# Design review of a nanobody against an Azospirillum DUF4160 domain-containing protein

Target, the DUF4160 domain-containing protein: MPILARIGNARVYIYADDHNPPHFHVVGPDFNLLVRINDLVTLKGSAPPDTTRKVLDWAADNRPLLALRWIEINGEE

Starting nanobody (VHH), numbered sequentially along the chain: QVQLVESGGGLVQAGGSLRLSCAASGYSIDYLAMGWFRQAPGKEREGVAAMSPGGGRTLYADSVKGRFTISRDKGKNTVYLQMDSLKPEDTATYYCAALQQISDDVYKLHWGQGTQVTVSS

Folding the sequences together gives this model.
């Protein structure tokens, strides 16, 4: 699964998932956080506070990238 | 280097139609996820419609489903947004964006200059 971004020890991924609203995963050594792309609300899980802040700052500047990557994997045929 | 040029914006009455074009150069749209975004004054830029590389998958914002259609012409290396049943709230600058995969985990987002759509009541 291609990494979409690396932020500190966290990696950002988008997986195939047709049961949830568009979201991305923030994965680190001992954490997994799911964030909704549209409004950056946490759907599930957690990450260290500093990591969460950095990832959400990055995501706020990169919503179009996240949206386009979601379509590539999960768009309707 | 990917370059994107939008065209087709203008002034239209509510209920009318417009077709936006995004001509891509420097790279084939077969390898680019492409999308239309819009930004009204004082608002954040929001996604409108998007298409996977090669055109096999699409997604639309709920506010435009059934009214807007994204499509492409491979021969012209161009992506389109057909906008029907336009409403004043569709008034915005419309931007084309392309997501290029540079390597396995490196992506670059490209933007056009934008084209203005104004819908009068």
């Amino acid at each position: 699964m291609p990494i979409l971004a690396r932020i500190g020890n966290a990696r950002v991924y988008i997986y195939a998932d047709d049961h949830n609203p568009p979201h991305f995963h923030v994965v680190g050594p001992d954490f997994n956080l799911l964030v909704r792309i549209n409004d950056l609300v946490t759907l599930k899980g957690s990450a260290p506070p500093d990591t969460t802040r950095k990832v959400l700052d990055w995501a706020a500047d990169n919503r179009p990238l996240l949206a386009l990557r979601w379509i590539e994997i999960n768009g309707e045929e | 280097q990917v370059q994107l040029v939008e065209s087709g914006g203008g002034l239209v009455q509510a209920g009318g139609s417009l077709r936006l074009s995004c001509a891509a150069s420097g790279y084939s749209i077969d390898y680019l996820a492409m999308g239309w975004f819009r930004q009204a004054p004082g608002k954040e830029r929001e996604g409108v419609a998007a298409m996977s590389p090669g055109g096999g998958r699409t997604l639309y914002a709920d506010s435009v489903k059934g009214r807007f259609t994204i499509s492409r012409d491979k021969g012209k290396n161009t992506v389109y947004l057909q906008m029907d049943s336009l409403k004043p709230e569709d008034t915005a600058t419309y931007y084309c964006a392309a997501l290029q995969q540079i390597s396995d985990d490196v992506y670059k987002l490209h933007w056009g200059q934008g084209t203005q759509v104004t819908v009068s009541s």

All structures and outcomes below were computed, and none was measured experimentally.

## 1. Ala50His

When Ala50His was introduced into the starting design, predicted binding improved. In CDR2, alanine had reached only Ile71 of the target helix, whereas histidine lay against both Leu68 and Ile71, probably covering this hydrophobic patch more fully. Binder Ala33, Ser52 and Arg57 also gained packing, although Thr58 lost a backbone hydrogen bond to target Glu76. This variant became the parent.

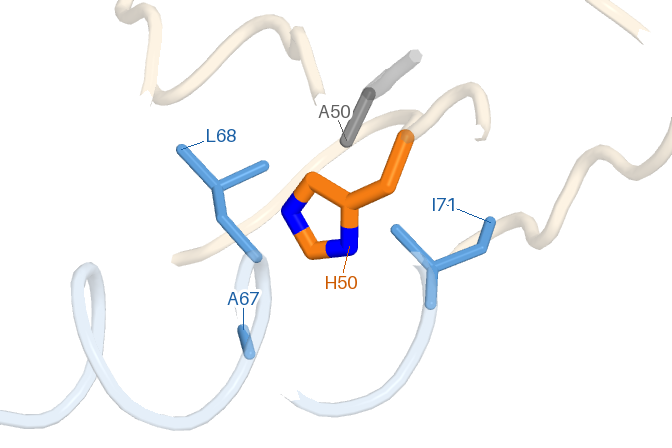
Ala50His, with the old side chain gray, the new one orange and target Ala67, Leu68 and Ile71 blue. In every panel, a dashed line is a polar contact in that particular model; the discussion ignores those that don't recur across predictions.

## 2. Tyr107Trp

The Tyr107Trp mutant showed enhanced binding in the prediction. The CDR3 tyrosine had rested on target Leu4 and Arg69 and hydrogen-bonded to the latter. Tryptophan kept that packing, extended it to Pro2 and hydrogen-bonded to Glu72 instead, suggesting that a broader ring with an NH donor suited the site. Binder Ser52 also gained a hydrogen bond to the backbone of target Gly75. The change was carried forward.

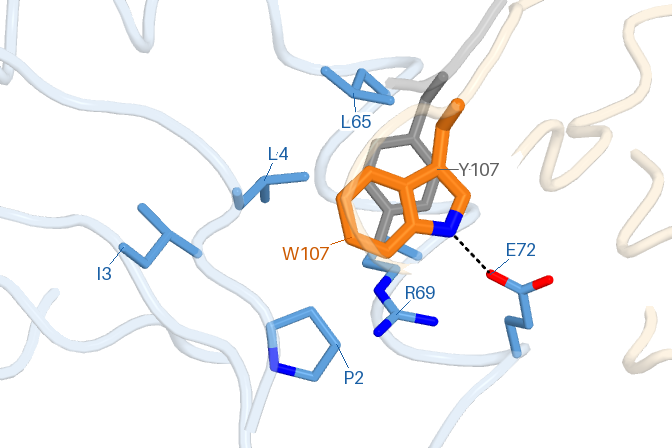
Tyr107Trp among target Pro2, Leu4, Arg69 and Glu72.

## 3. Ser52Thr

Variant Ser52Thr was predicted to lower affinity sharply. The parent's CDR2 serine sat against target Ile71 and Gly75 and hydrogen-bonded to the Gly75 backbone. Threonine's extra methyl group may have crowded this spot, but the variant could not be placed reliably on the target, leaving the cause uncertain. Ser52 stayed.

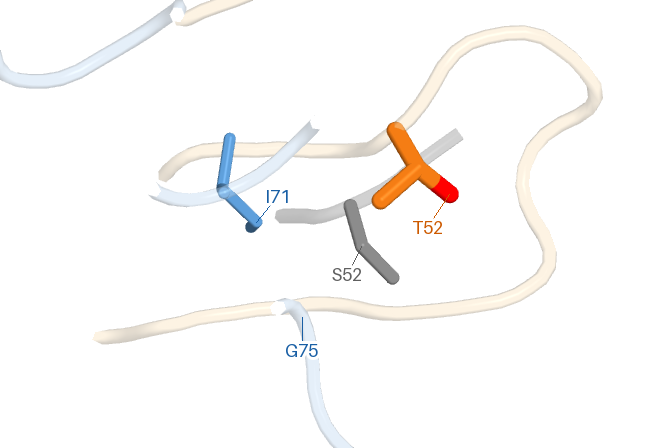
Ser52Thr beside target Ile71 and Gly75.

## 4. Gly56Tyr

Once Gly56Tyr was in the sequence, computed affinity was lower. This CDR2 glycine had only grazed target Gly75, and tyrosine merely brushed Glu76 and Glu77. The contacts did not explain the loss, though the loop may have needed glycine's backbone freedom. The change was dropped.

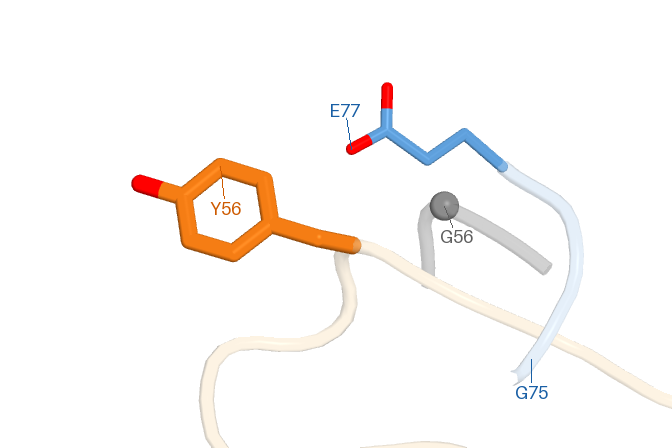
Gly56Tyr near target Gly75 and Glu77.

## 5. Leu109Tyr

With Leu109Tyr, the target was expected to be held far more weakly. The CDR3 leucine had nestled against Pro64 and Leu65 of the target helix. No dependable binding geometry emerged for the variant, so a poor fit of the rigid, bulky ring was only an inference. The parent kept leucine.

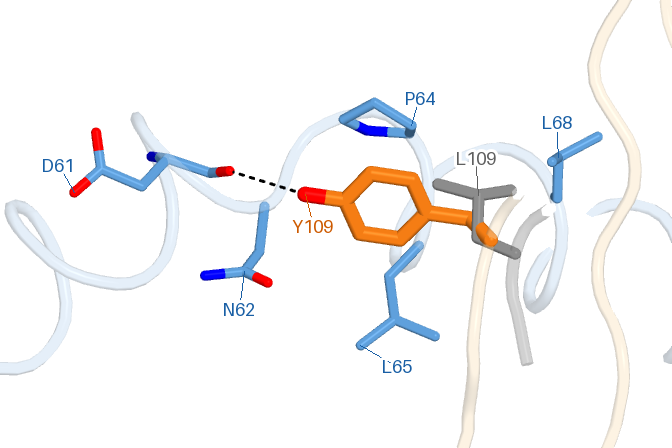
Leu109Tyr with target Pro64, Leu65 and Leu68.

## 6. His50Ala/Asp104Glu/Val106Thr/Trp107Tyr

When His50Ala/Asp104Glu/Val106Thr/Trp107Tyr was introduced into the parent, modelled binding weakened greatly. Both earlier gains were reversed: Ala50 gave up target Leu68, and Tyr107 lost target Pro2 and hydrogen-bonded to Arg69 in place of Glu72. In CDR3, Glu104 hardly reached the target and Thr106 made no lasting contact. The reversions were the likeliest cause, though they were not isolated, and the set was discarded.

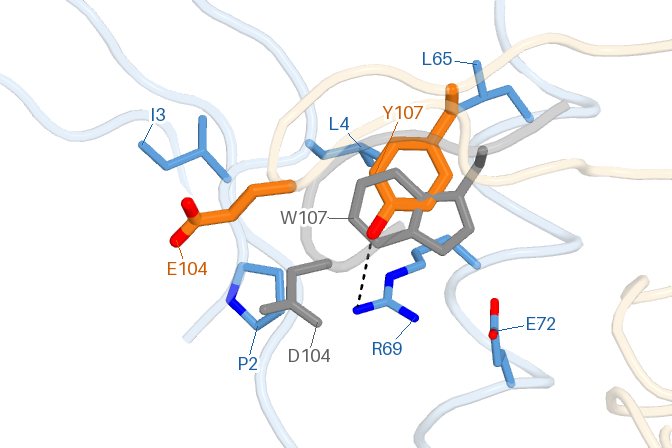
Trp107Tyr and Asp104Glu with target Pro2, Ile3, Leu4, Arg69 and Glu72.

## 7. Leu59Glu

In the Leu59Glu mutant, predicted binding was about preserved. Like the CDR2 leucine, glutamate leaned on target Trp70 and Ile71, presumably through its methylene groups. Binder Arg57 gained contact with target Ile71, while Ser52 lost its hydrogen bond to target Gly75. With no clear benefit, Leu59 remained.

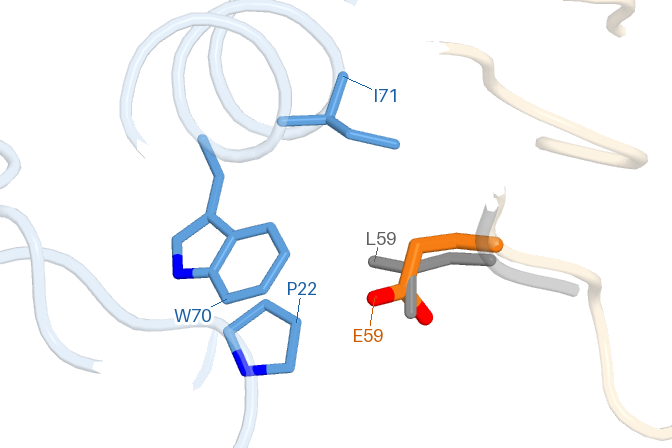
Leu59Glu beside target Pro22, Trp70 and Ile71.

## 8. Pro53Asn

Variant Pro53Asn was computed to be affinity-lowering. Proline's packing against target Glu72 gave way to a backbone hydrogen bond with that residue. Although its CDR2 neighbours gained some contacts, binder Ala33 lost target Leu68, and Ser52 lost both target Ile71 and its bond to Gly75. Proline may have held the loop in a favorable shape, and it was retained.

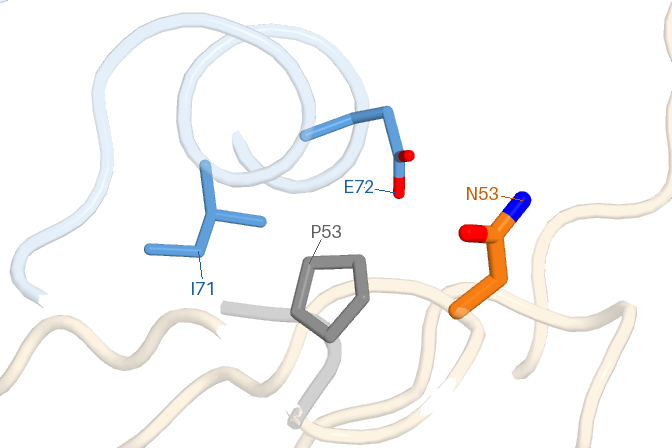
Pro53Asn next to target Ile71 and Glu72.

## 9. Trp107Asn

Once Trp107Asn was in place, predicted affinity was much lower. Asparagine hydrogen-bonded to target Arg69 but gave up the indole's packing on Pro2, Leu4 and Arg69 and its bond to Glu72. A small polar group apparently could not stand in for the ring's broad surface. Trp107 stayed.

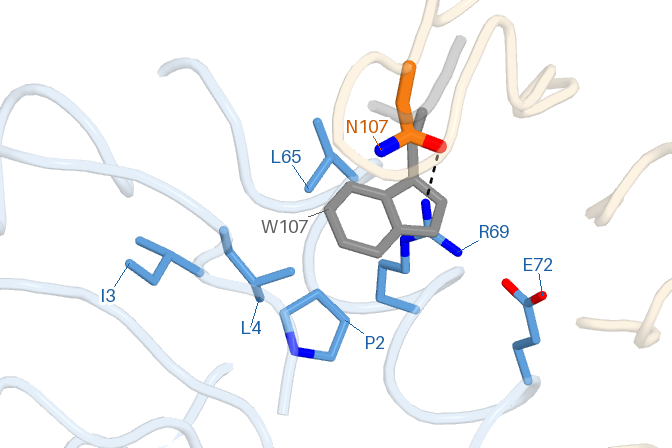
Trp107Asn among target Pro2, Leu4, Arg69 and Glu72.

## 10. Arg57Val

With Arg57Val, the nanobody was predicted to hold the target more weakly. The CDR2 arginine had stretched across target Trp70, Gly75 and Glu77 and hydrogen-bonded to the Asn74 backbone. Valine touched only Ile71 and Gly75. Lost reach, hydrogen bonding and positive charge near the target's acidic end could each have mattered. Arginine was kept.

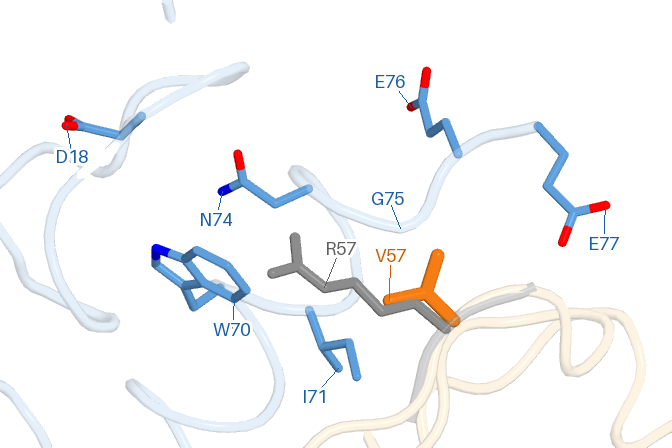
Arg57Val with target Trp70, Ile71, Asn74, Gly75 and Glu77.

## 11. His50Ala/Gly55Asp/Gln101Arg/Trp107Tyr

When His50Ala/Gly55Asp/Gln101Arg/Trp107Tyr entered the parent, computed binding was greatly weakened. The reversions again cost position 50 its contact with target Leu68, and position 107 its contacts with Pro2 and Glu72. Binder Asp55 put a negative charge near target Glu77, while Arg101 reached target Pro2 but approached the positive Arg69. Lost packing and repulsion may both have contributed, and the variant was set aside.

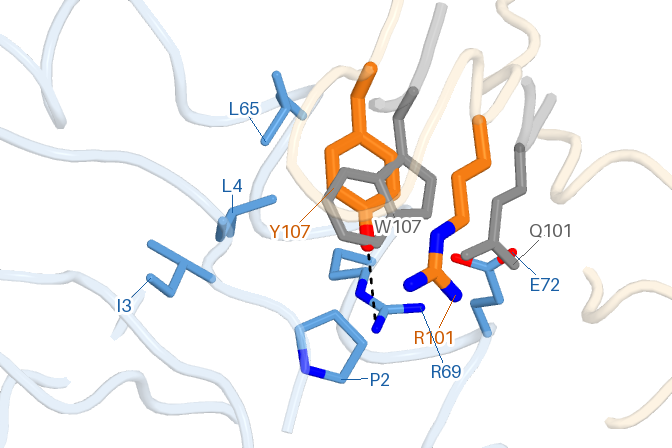
Trp107Tyr and Gln101Arg with target Pro2, Leu4, Arg69 and Glu72.

## 12. Trp107Gln

The Trp107Gln mutant had severely diminished binding in the model. Glutamine kept contact with target Leu4 and hydrogen-bonded to the Ile3 backbone, but lost Pro2, Arg69 and Glu72. As with asparagine and tyrosine, an alternative hydrogen bond seemed unable to make up for a smaller side chain. The parent was unchanged.

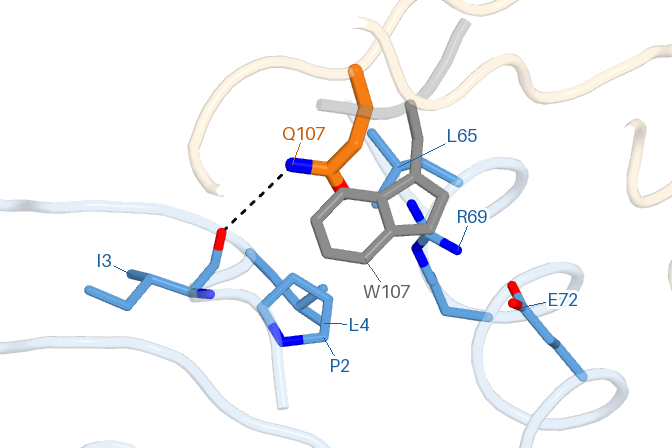
Trp107Gln among target Pro2, Ile3, Leu4, Arg69 and Glu72.

## 13. Ser28Thr/Tyr31Asp/Gln101Arg/Leu109Met

Variant Ser28Thr/Tyr31Asp/Gln101Arg/Leu109Met was predicted to be affinity-enhancing. Met109 kept leucine's contacts with target Pro64 and Leu65 and added Leu68, perhaps because a flexible chain could follow the helix where tyrosine could not. Arg101 packed against target Pro2, whereas glutamine had only skimmed Glu72, and binder Asp105 gained packing on target Ile3. Neither CDR1 position engaged the target steadily, before or after. The CDR3 changes were the more plausible contributors, but none was tested alone. All four passed into the new parent.

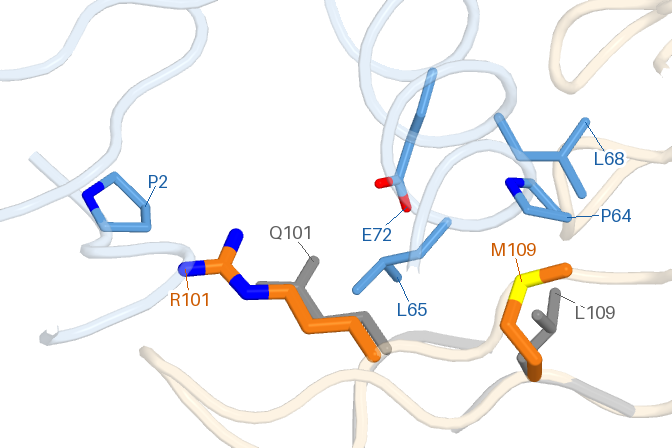
Leu109Met and Gln101Arg with target Pro2, Pro64, Leu65, Leu68 and Glu72.

## 14. His50Phe/Ala98Gly/Arg101Tyr/Asp104Gly

Once His50Phe/Ala98Gly/Arg101Tyr/Asp104Gly was in the sequence, modelled affinity was lower. Phe50 added target Ala67 to histidine's contacts, but binder Leu59 lost target Trp70 and Ile71, and Arg57 traded Trp70 for other contacts. Tyr101 still met target Pro2, and positions 98 and 104 remained marginal. Phenylalanine may have shifted CDR2, or the glycines may have loosened CDR3; the effects could not be separated. None was adopted.

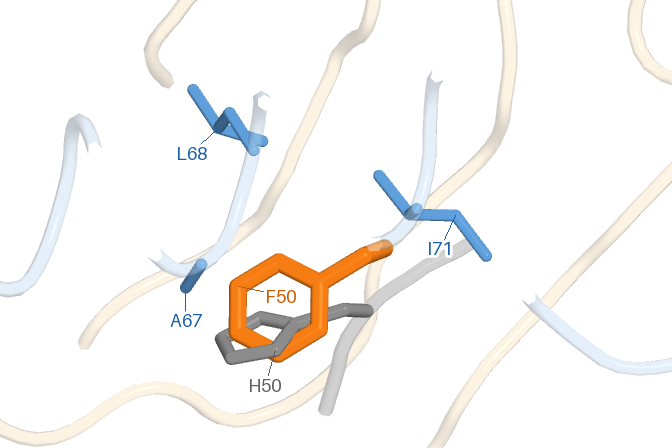
His50Phe beside target Ala67, Leu68 and Ile71.

## 15. Leu59Ile

With Leu59Ile, the target was expected to be held about equally tightly. Isoleucine made the same contacts with target Trp70 and Ile71, and none changed elsewhere. Together with the glutamate variant, this suggested a position tolerant of both shape and charge. Leucine was left in place.

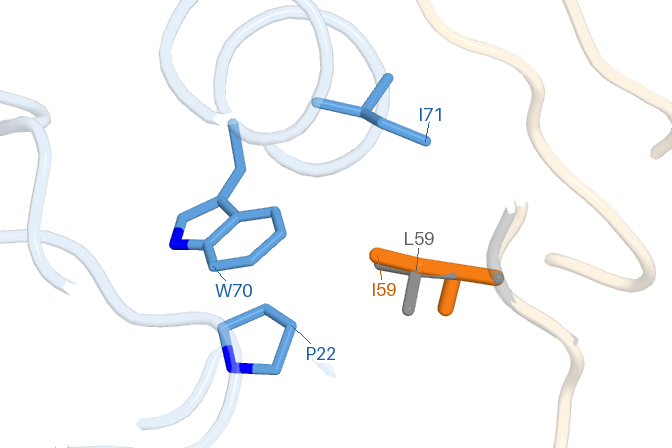
Leu59Ile beside target Pro22, Trp70 and Ile71.

## 16. Met109Ala

When Met109Ala was introduced into the parent, predicted binding fell steeply. Methionine had covered target Pro64, Leu65 and Leu68, while alanine scarcely reached the first two. New packing by binder Phe37 and Trp107 evidently did not compensate, and Asp105 lost its hydrogen bond to the backbone of target Ile3. The hydrophobic patch appeared to need filling, so Met109 stayed.

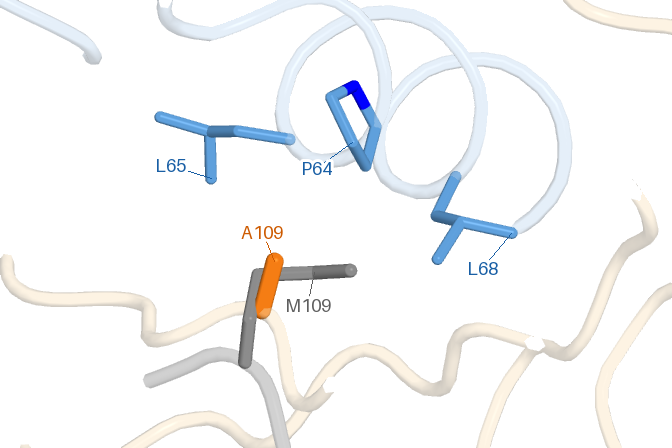
Met109Ala with target Pro64, Leu65 and Leu68.

## 17. Ala33His

In the Ala33His mutant, computed binding was greatly diminished. The CDR1 alanine had fitted against target Leu68 and Glu72, where an imidazole probably lacked room. The variant gave no trustworthy complex in which to check this, and it was not kept.

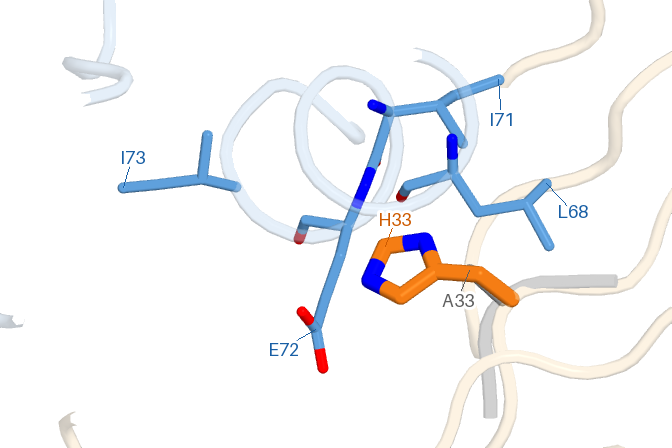
Ala33His laid onto the parent's pose, with target Leu68, Ile71, Glu72 and Ile73.

## The final design and what the target favored

The best design was variant 13, which carried Ser28Thr/Tyr31Asp/Ala50His/Gln101Arg/Tyr107Trp/Leu109Met relative to the start. It was predicted to bind far better than the starting nanobody, with a confidently modelled interface.

Final sequence: QVQLVESGGGLVQAGGSLRLSCAASGYTIDDLAMGWFRQAPGKEREGVAHMSPGGGRTLYADSVKGRFTISRDKGKNTVYLQMDSLKPEDTATYYCAALQRISDDVWKMHWGQGTQVTVSS

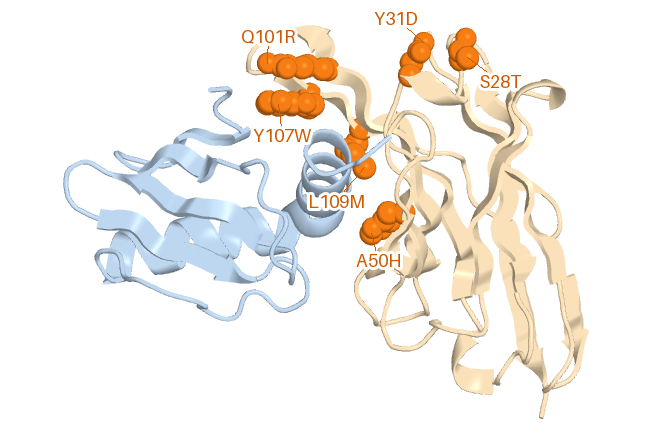
The final complex, with the target pale blue, the binder pale orange and side chains that differ from the start as orange spheres.

The predictions favored close coverage of the target's hydrophobic helical face, formed by Pro64, Leu65, Leu68 and Ile71, together with its N-terminal segment. On the binder, position 107 did best with tryptophan, which bridged the two regions and hydrogen-bonded to target Glu72. Position 50 preferred histidine to alanine, and position 109 suited a sizeable, nonaromatic hydrophobic side chain such as methionine or leucine. Binder Phe37, Leu99 and Trp111 also lay on the helix, while Glu44 and Asp105 formed salt bridges with target Arg63 and Arg6, respectively; these five were never varied.

Around this core, the predictions favored small residues at binder positions 33 and 52, proline at 53, glycine at 56 and a long, hydrogen-bonding arginine at 57. Position 59 accepted leucine, isoleucine or glutamate. They argued against added bulk at 33, 52 or 56, small polar replacements for Trp107, and either alanine or tyrosine at 109.